Client: What surface of the target does this binder cover?

Consultant: A mostly helical, hydrophobic patch with acidic edges, on a transcriptional regulator from Thermodesulfobacteriota. Every structure and binding effect here is computed, not measured.

Client: The target sequence is: MSQRAVEHCIGRLITDDQFRRMAGVSLSRACLQAGIDLTPAEINLLSLLDLGSLAQVSLCLDPGLHRTARRVGQ

The starting minibinder is: SEREKKREEIADGIAGALLSYLEGMLSAKNEEEYKEAAKRMEGKKDYLLDEIKELPEETRERLRKALDELFDKLAEKVEERFRQ

Computed backbone of the complex, before any changes:
Amino acid sequence: MSQRAVEHCIGRLITDDQFRRMAGVSLSRACLQAGIDLTPAEINLLSLLDLGSLAQVSLCLDPGLHRTARRVGQ
Amino acid sequence: SEREKKREEIADGIAGALLSYLEGMLSAKNEEEYKEAAKRMEGKKDYLLDEIKELPEETRERLRKALDELFDKLAEKVEERFRQ
């Protein structure tokens, strides 16, 4: 089990809205397209995470707090 | 950008805490070890909130509530697996 890859995936689920939405359809496919190499056991582990709650965490970190100058067009 | 870098630093901390929680909870062999892992998670949550003191208090409170919900739902699913 690769702790680095798992931690990286969780970080992407928090910070990357598109990755998180794709993971809502298929975490395995989202990881494949992002080049995140997880085992089936690791994917099953991460499926325990509530993506709606992760989206709320992401909102607290991004909009209305510290908007970047490049939000438009990104 | 500096904001993007800060956001990622906070997200990395949260990700590390979640991974540590999952490992502790899934390795628990009995209810005592499960309770110990849950107590450690509460401490990690508090530590994360202390590290982000530079955020406005309103924002920190919203983040606290979001983290509470995230960890509560995760603990519920882990408990279901443990009791099976």
């Amino acid at each position: 089990m690769s702790q680095r890859a798992v931690e990286h995936c969780i970080g992407r689920l928090i910070t990357d809205d598109q990755f998180r939405r794709m993971a809502g359809v298929s975490l395995s496919r989202a990881c494949l397209q992002a080049g995140i190499d997880l085992t089936p056991a690791e994917i099953n582990l991460l499926s325990l995470l509530d993506l709606g709650s992760l989206a709320q965490v992401s909102l607290c970190l991004d909009p209305g707090l510290h908007r970047t100058a490049r939000r438009v067009g990104q | 950008s500096e904001r993007e870098k800060k956001r990622e630093e906070i997200a990395d901390g949260i990700a590390g805490a979640l991974l540590s929680y999952l490992e502790g909870m899934l390795s628990a062999k009995n209810e005592e070890e499960y309770k110990e892992a849950a107590k450690r998670m509460e401490g990690k949550k508090d530590y994360l909130l202390d590290e982000i003191k530079e955020l406005p208090e309103e924002t920190r409170e919203r983040l606290r509530k979001a983290l509470d919900e995230l960890f509560d739902k995760l603990a519920e699913k882990v408990e279901e697996r443990f009791r099976q």

I begin with R7L+K73H. Binder Arg7 touches target Thr15, Leu61 and Asp62, hydrogen-bonding to Thr15's backbone, while binder Lys73 forms a salt bridge with target Asp50.

Consultant: The design ranks about level, so the start remains our reference, the best design so far. Leu7 keeps only target Leu61; His73 touches target Asp50 and hydrogen-bonds to Leu48's backbone. New contacts may offset the lost ones.

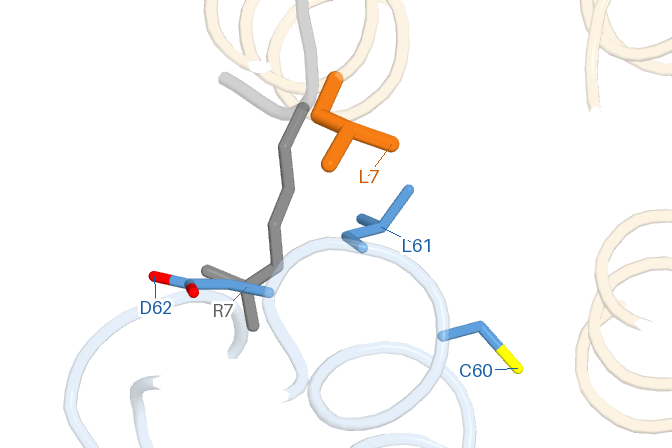
R7L near target Leu61 and Asp62, with the old side chain gray and overlaid on the new pose, the new one orange and target residues blue. In every panel, a dashed line is a polar contact in that particular model; some don't hold up in repeat predictions, and the text doesn't count them.

Client: What about L19R+M25I? In the binder's first helix, Leu19 lies against target Gln3, Val6 and Glu7; Met25 has no lasting contact.

Consultant: Predicted affinity is far higher, and this becomes the reference. Arg19 keeps those neighbors, reaches target Met1 and forms a salt bridge with Glu7. This polar edge probably suits arginine better than leucine, though neither mutation is tested alone.

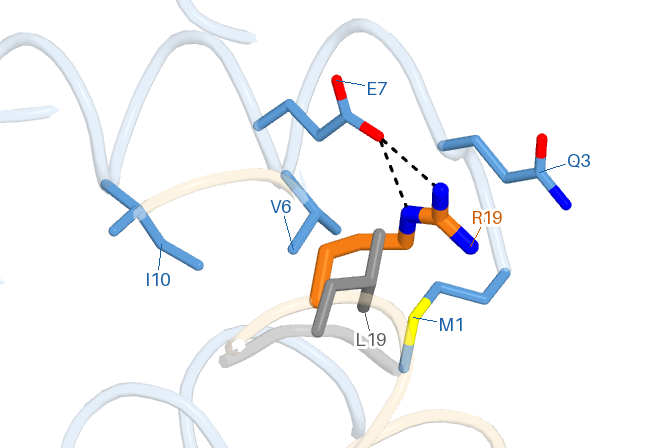
L19R beside target Met1, Gln3, Val6 and Glu7.

Client: And A11N+R81F? Binder Ala11 grazes target Ile14, Thr15 and Leu61; Arg81, in the binder's third helix, meets target Leu48.

Consultant: It ranks lower and is dropped. Asn11 contacts target Ile14, and Phe81 target Leu45 and Leu48. Placing a polar amide against isoleucine may be the cost.

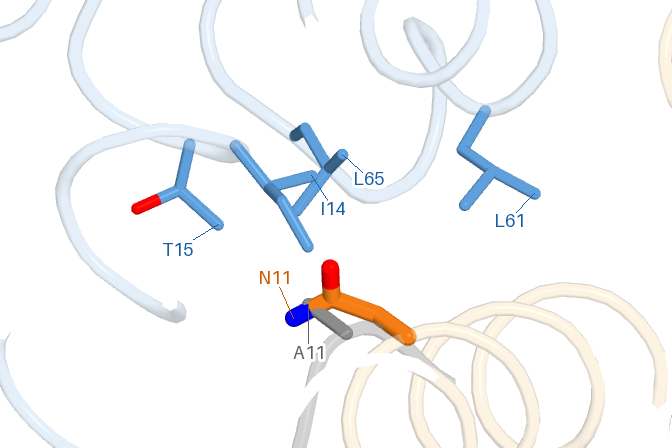
A11N near target Ile14, Thr15 and Leu61.

Client: How does E23I+A66Y fare? Binder Glu23 touches target Met1 and hydrogen-bonds to Gln3; binder Ala66 rests on target Gln56 and Val57.

Consultant: It is predicted to bind more weakly, so the reference stays. Ile23 touches target Gln3 without the hydrogen bond, and Tyr66 keeps only target Gln56. Lost polarity or added bulk could be responsible.

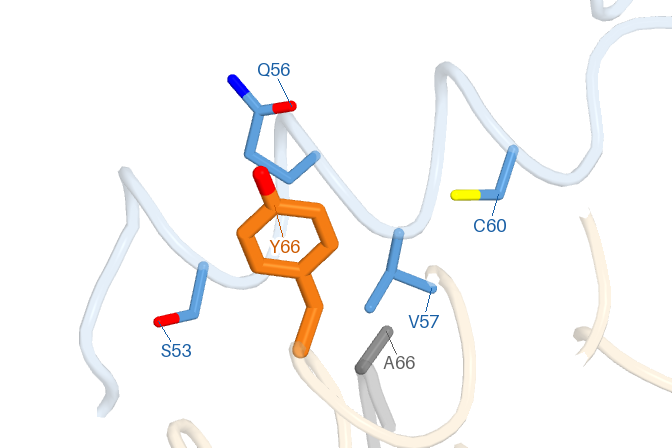
A66Y beside target Gln56 and Val57.

Client: Next is R19S+E69I. Binder Arg19 pairs with target Glu7, and binder Glu69 skims target Ser53.

Consultant: Predicted affinity hardly moves, and neither mutation is kept. Ser19 touches target Val6 and Glu7, while Ile69 still only skims the target. The salt bridge thus seems dispensable here; removing leucine may have mattered more.

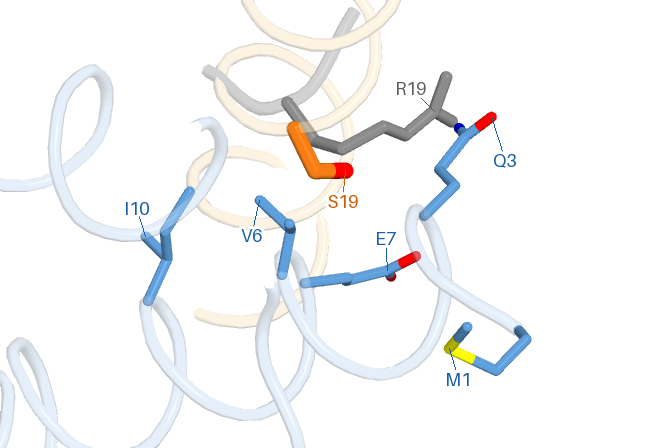
R19S near target Val6 and Glu7.

Client: What of E23D+E69V? Binder Glu23 hydrogen-bonds to target Gln3, and binder Glu69 scarcely reaches target Ser53.

Consultant: It ties with the reference, which stands. Asp23 preserves the hydrogen bond and Val69 remains peripheral, plausibly explaining the tie.

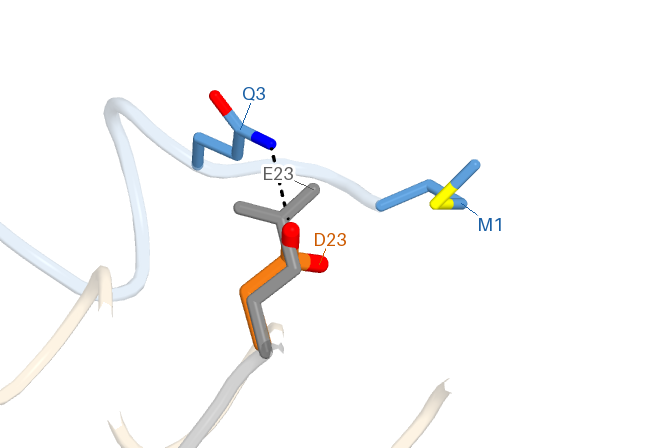
E23D beside target Met1 and Gln3.

Client: And K77R+R83M? Binder Lys77 leans on target Leu48; Arg83, in a binder loop, has no stable partner.

Consultant: This is expected to be a stronger binder, and both mutations carry forward. Arg77 adds a hydrogen bond to target Leu48's backbone and a salt bridge with Asp50. Its guanidinium group can engage both, making it the likelier contributor, since binder Met83 stays off the target.

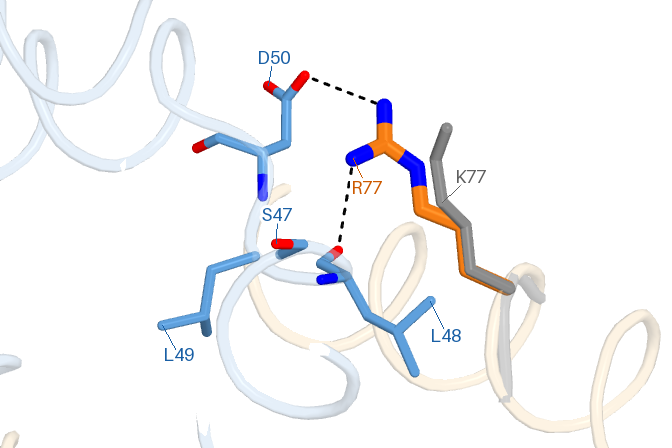
K77R near target Leu48, Leu49 and Asp50.

Client: What happens with G16Y+L18S? Binder Gly16 brushes target Glu7, and binder Leu18 nestles against target Ile10 and Leu49.

Consultant: The ranking is essentially unchanged, as is the reference. Tyr16 contacts target Glu7, while Ser18 nearly loses both partners. Binder Leu22 and Leu63 gain hydrophobic contacts, which may compensate.

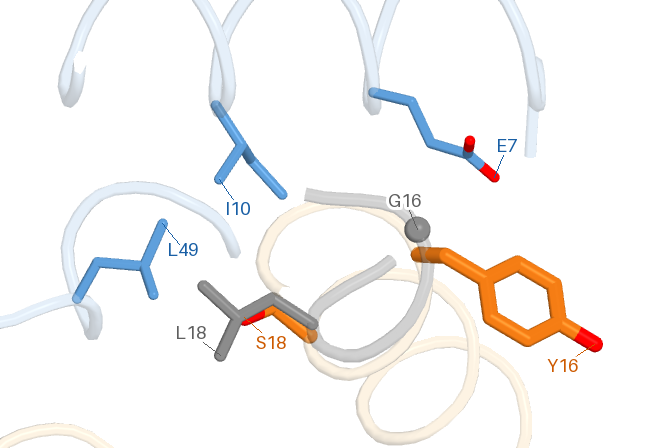
L18S and G16Y with target Glu7, Ile10 and Leu49.

Client: Then R19Q+L63F? Binder Arg19 has its salt bridge to target Glu7; binder Leu63 sits on target Val57 and Cys60.

Consultant: By the model, it is less likely to bind, and it is discarded. Gln19 loses the bridge, Phe63 adds target Leu61, and binder Arg7 switches its hydrogen bond from target Thr15 to Leu61. Since serine was tolerated at binder position 19, the larger ring may be unsettling its neighbors.

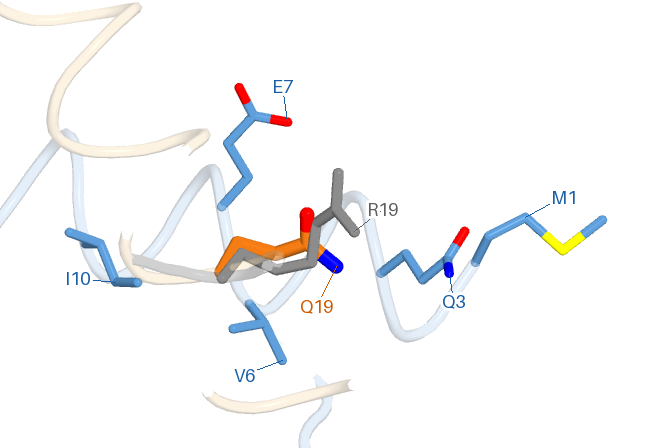
R19Q beside target Gln3, Val6 and Glu7.

Client: How about A15H+L18K? Binder Ala15 and Leu18 both touch target Ile10, the latter also target Leu49.

Consultant: It ranks far lower and is set aside. No reliable bound arrangement emerges, so the new contacts are unknown. Bulk and charge at the hydrophobic center are plausible causes.

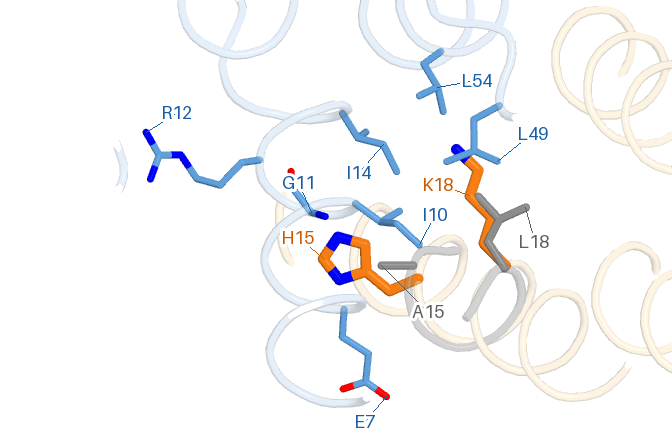
A15H and L18K with target Ile10, Ile14 and Leu49.

Client: And A11V+E23S? Binder Ala11 now contacts target Ile14; binder Glu23 meets target Met1 and Gln3.

Consultant: It is predicted to bind more tightly and becomes the reference. Val11 spans target Ile14 and Thr15, Ser23 keeps target Met1, and binder Leu22 gains target Met1, Leu45 and Leu46, although binder Arg7 leaves Thr15. Valine probably fills this spot without asparagine's polarity, but serine may contribute too.

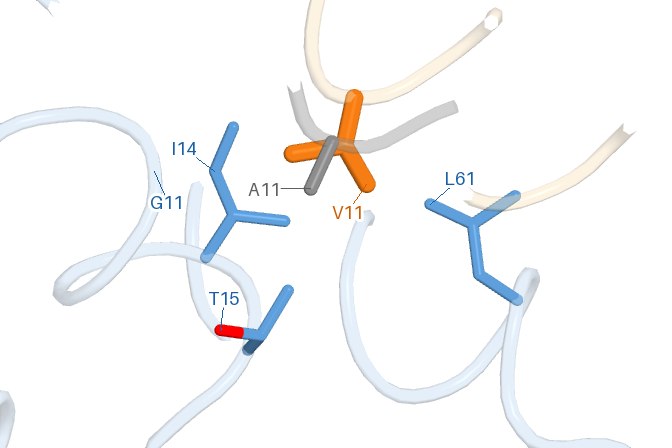
A11V near target Ile14 and Thr15.

Client: What does G16R+L26G do? Binder Gly16 hardly reaches target Glu7; binder Leu26 covers target Met1 and Leu45.

Consultant: Predicted affinity is similar, so the reference holds. Arg16 touches target Glu7, Gly26 makes almost no contact, and binder Arg77 adds a hydrogen bond to target Leu49's backbone. Gains may balance losses.

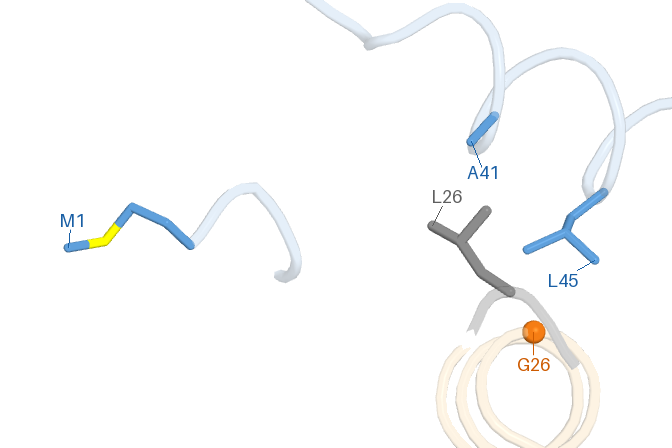
L26G near target Met1, Ala41 and Leu45.

Client: Consider A15I+F82Y. Binder Ala15 lies against target Glu7 and Ile10, and binder Phe82 against target Leu45.

Consultant: It ranks about the same and is not adopted. Both positions keep their partners, and Ile15 adds target Gly11, suggesting room for a larger nonpolar group.

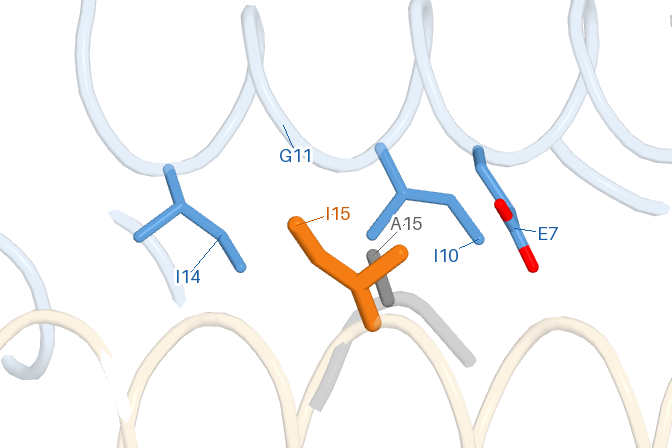
A15I beside target Glu7, Ile10 and Gly11.

Client: What about I10N+L18E? The binder's own Ile10 touches target Leu61, while its Leu18 meets target Ile10 and Leu49.

Consultant: A far weaker binder is expected, leaving the reference in place. Asn10 still meets target Leu61, but Glu18 loses target Leu49. Burying a charge is probably costly, as with lysine, though each comes with another mutation.

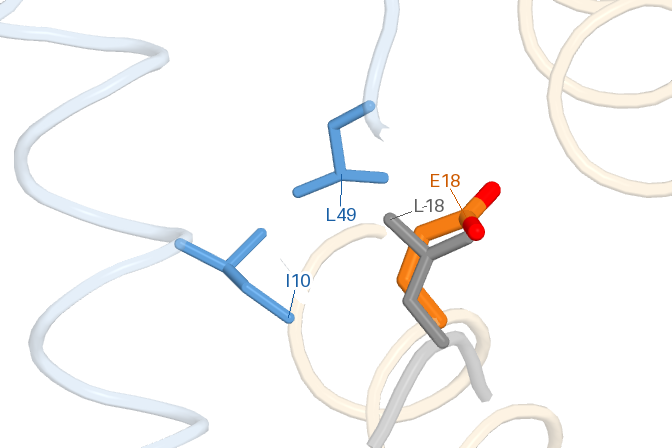
L18E with target Ile10 and Leu49.

Client: And R7M+L18I? Binder Arg7 now touches only target Leu61; binder Leu18 still has target Ile10 and Leu49.

Consultant: The model finds it about equally likely to bind, and the reference remains. Both replacements retain those partners, so nonpolar contact appears sufficient.

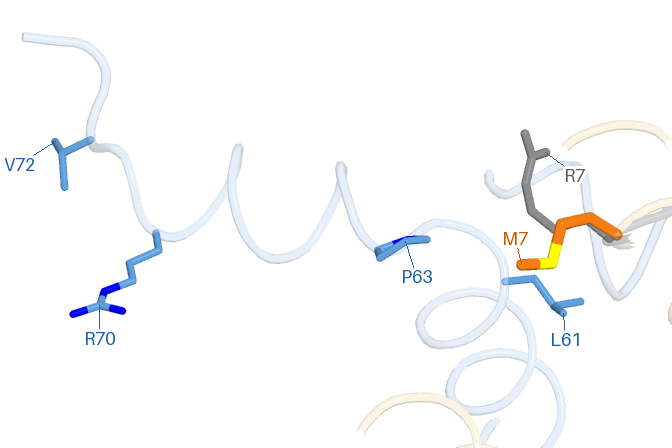
R7M near target Leu61 and Pro63.

Client: How does E4H+L22F compare? Binder Glu4 has no persistent contact; binder Leu22 touches target Met1, Leu45 and Leu46.

Consultant: It ranks alongside the reference without replacing it. His4 stays unengaged and Phe22 adds target Leu49. The contacts don't explain why that brings no gain.

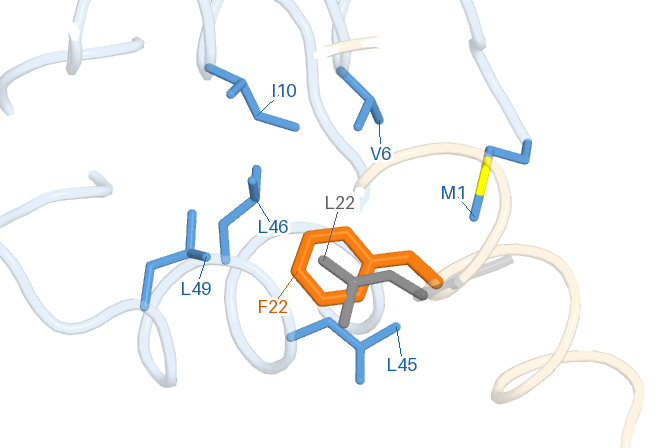
L22F among target Met1, Leu45, Leu46 and Leu49.

Client: And G16A+F82Y? Binder Gly16 grazes target Glu7, and binder Phe82 rests on target Leu45.

Consultant: Predicted affinity stays about level, so neither is retained. Ala16 remains marginal and Tyr82 adds target Leu48, perhaps too near the rim to matter.

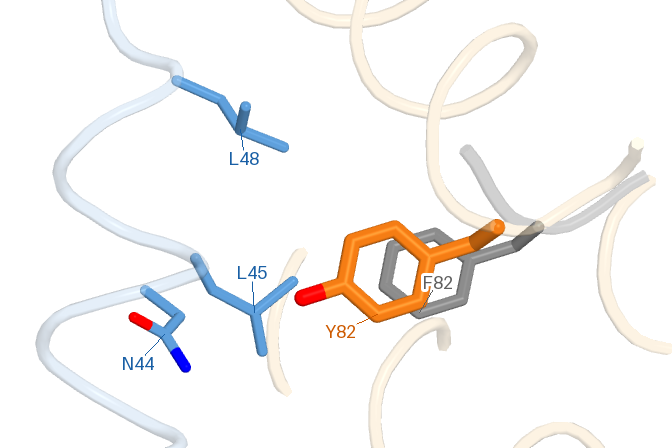
F82Y beside target Leu45 and Leu48.

Client: Which design is best overall?

Consultant: The one carrying A11V+L19R+E23S+M25I+K77R+R83M. It ranks far higher than the start, with a confidently predicted interface.

Its sequence is: SEREKKREEIVDGIAGALRSYLSGILSAKNEEEYKEAAKRMEGKKDYLLDEIKELPEETRERLRKALDELFDKLAERVEERFMQ

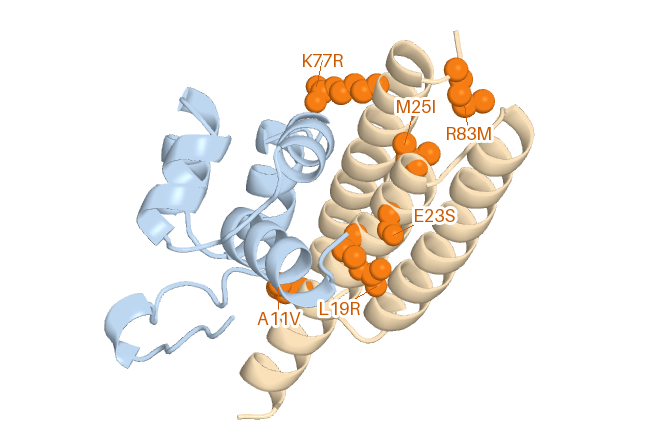
The final complex, with the target pale blue, the binder pale orange and side chains that differ from the start as orange spheres.

Client: What does this target want from a binder?

Consultant: The predictions favor two helices presenting a nonpolar face. Binder Val11, Ile14, Ala15 and Leu18 cover the patch around target Ile10, Ile14 and Leu49; binder Leu22 covers target Leu45 and Leu46; and binder Leu63, Ala66, Leu70 and Leu74 follow the target from Cys60 back to Leu48.

At the edges, they favor polar residues at binder positions 19 and 23, near target Glu7 and the amino terminus, and arginine at binder position 77, reaching target Asp50 and Leu48's backbone.

They most disfavor designs with a charge at binder position 18. Binder Asn11, Ile23 and large rings at 63 or 66 also appear in lower-ranked designs, though paired mutations leave each one's share uncertain.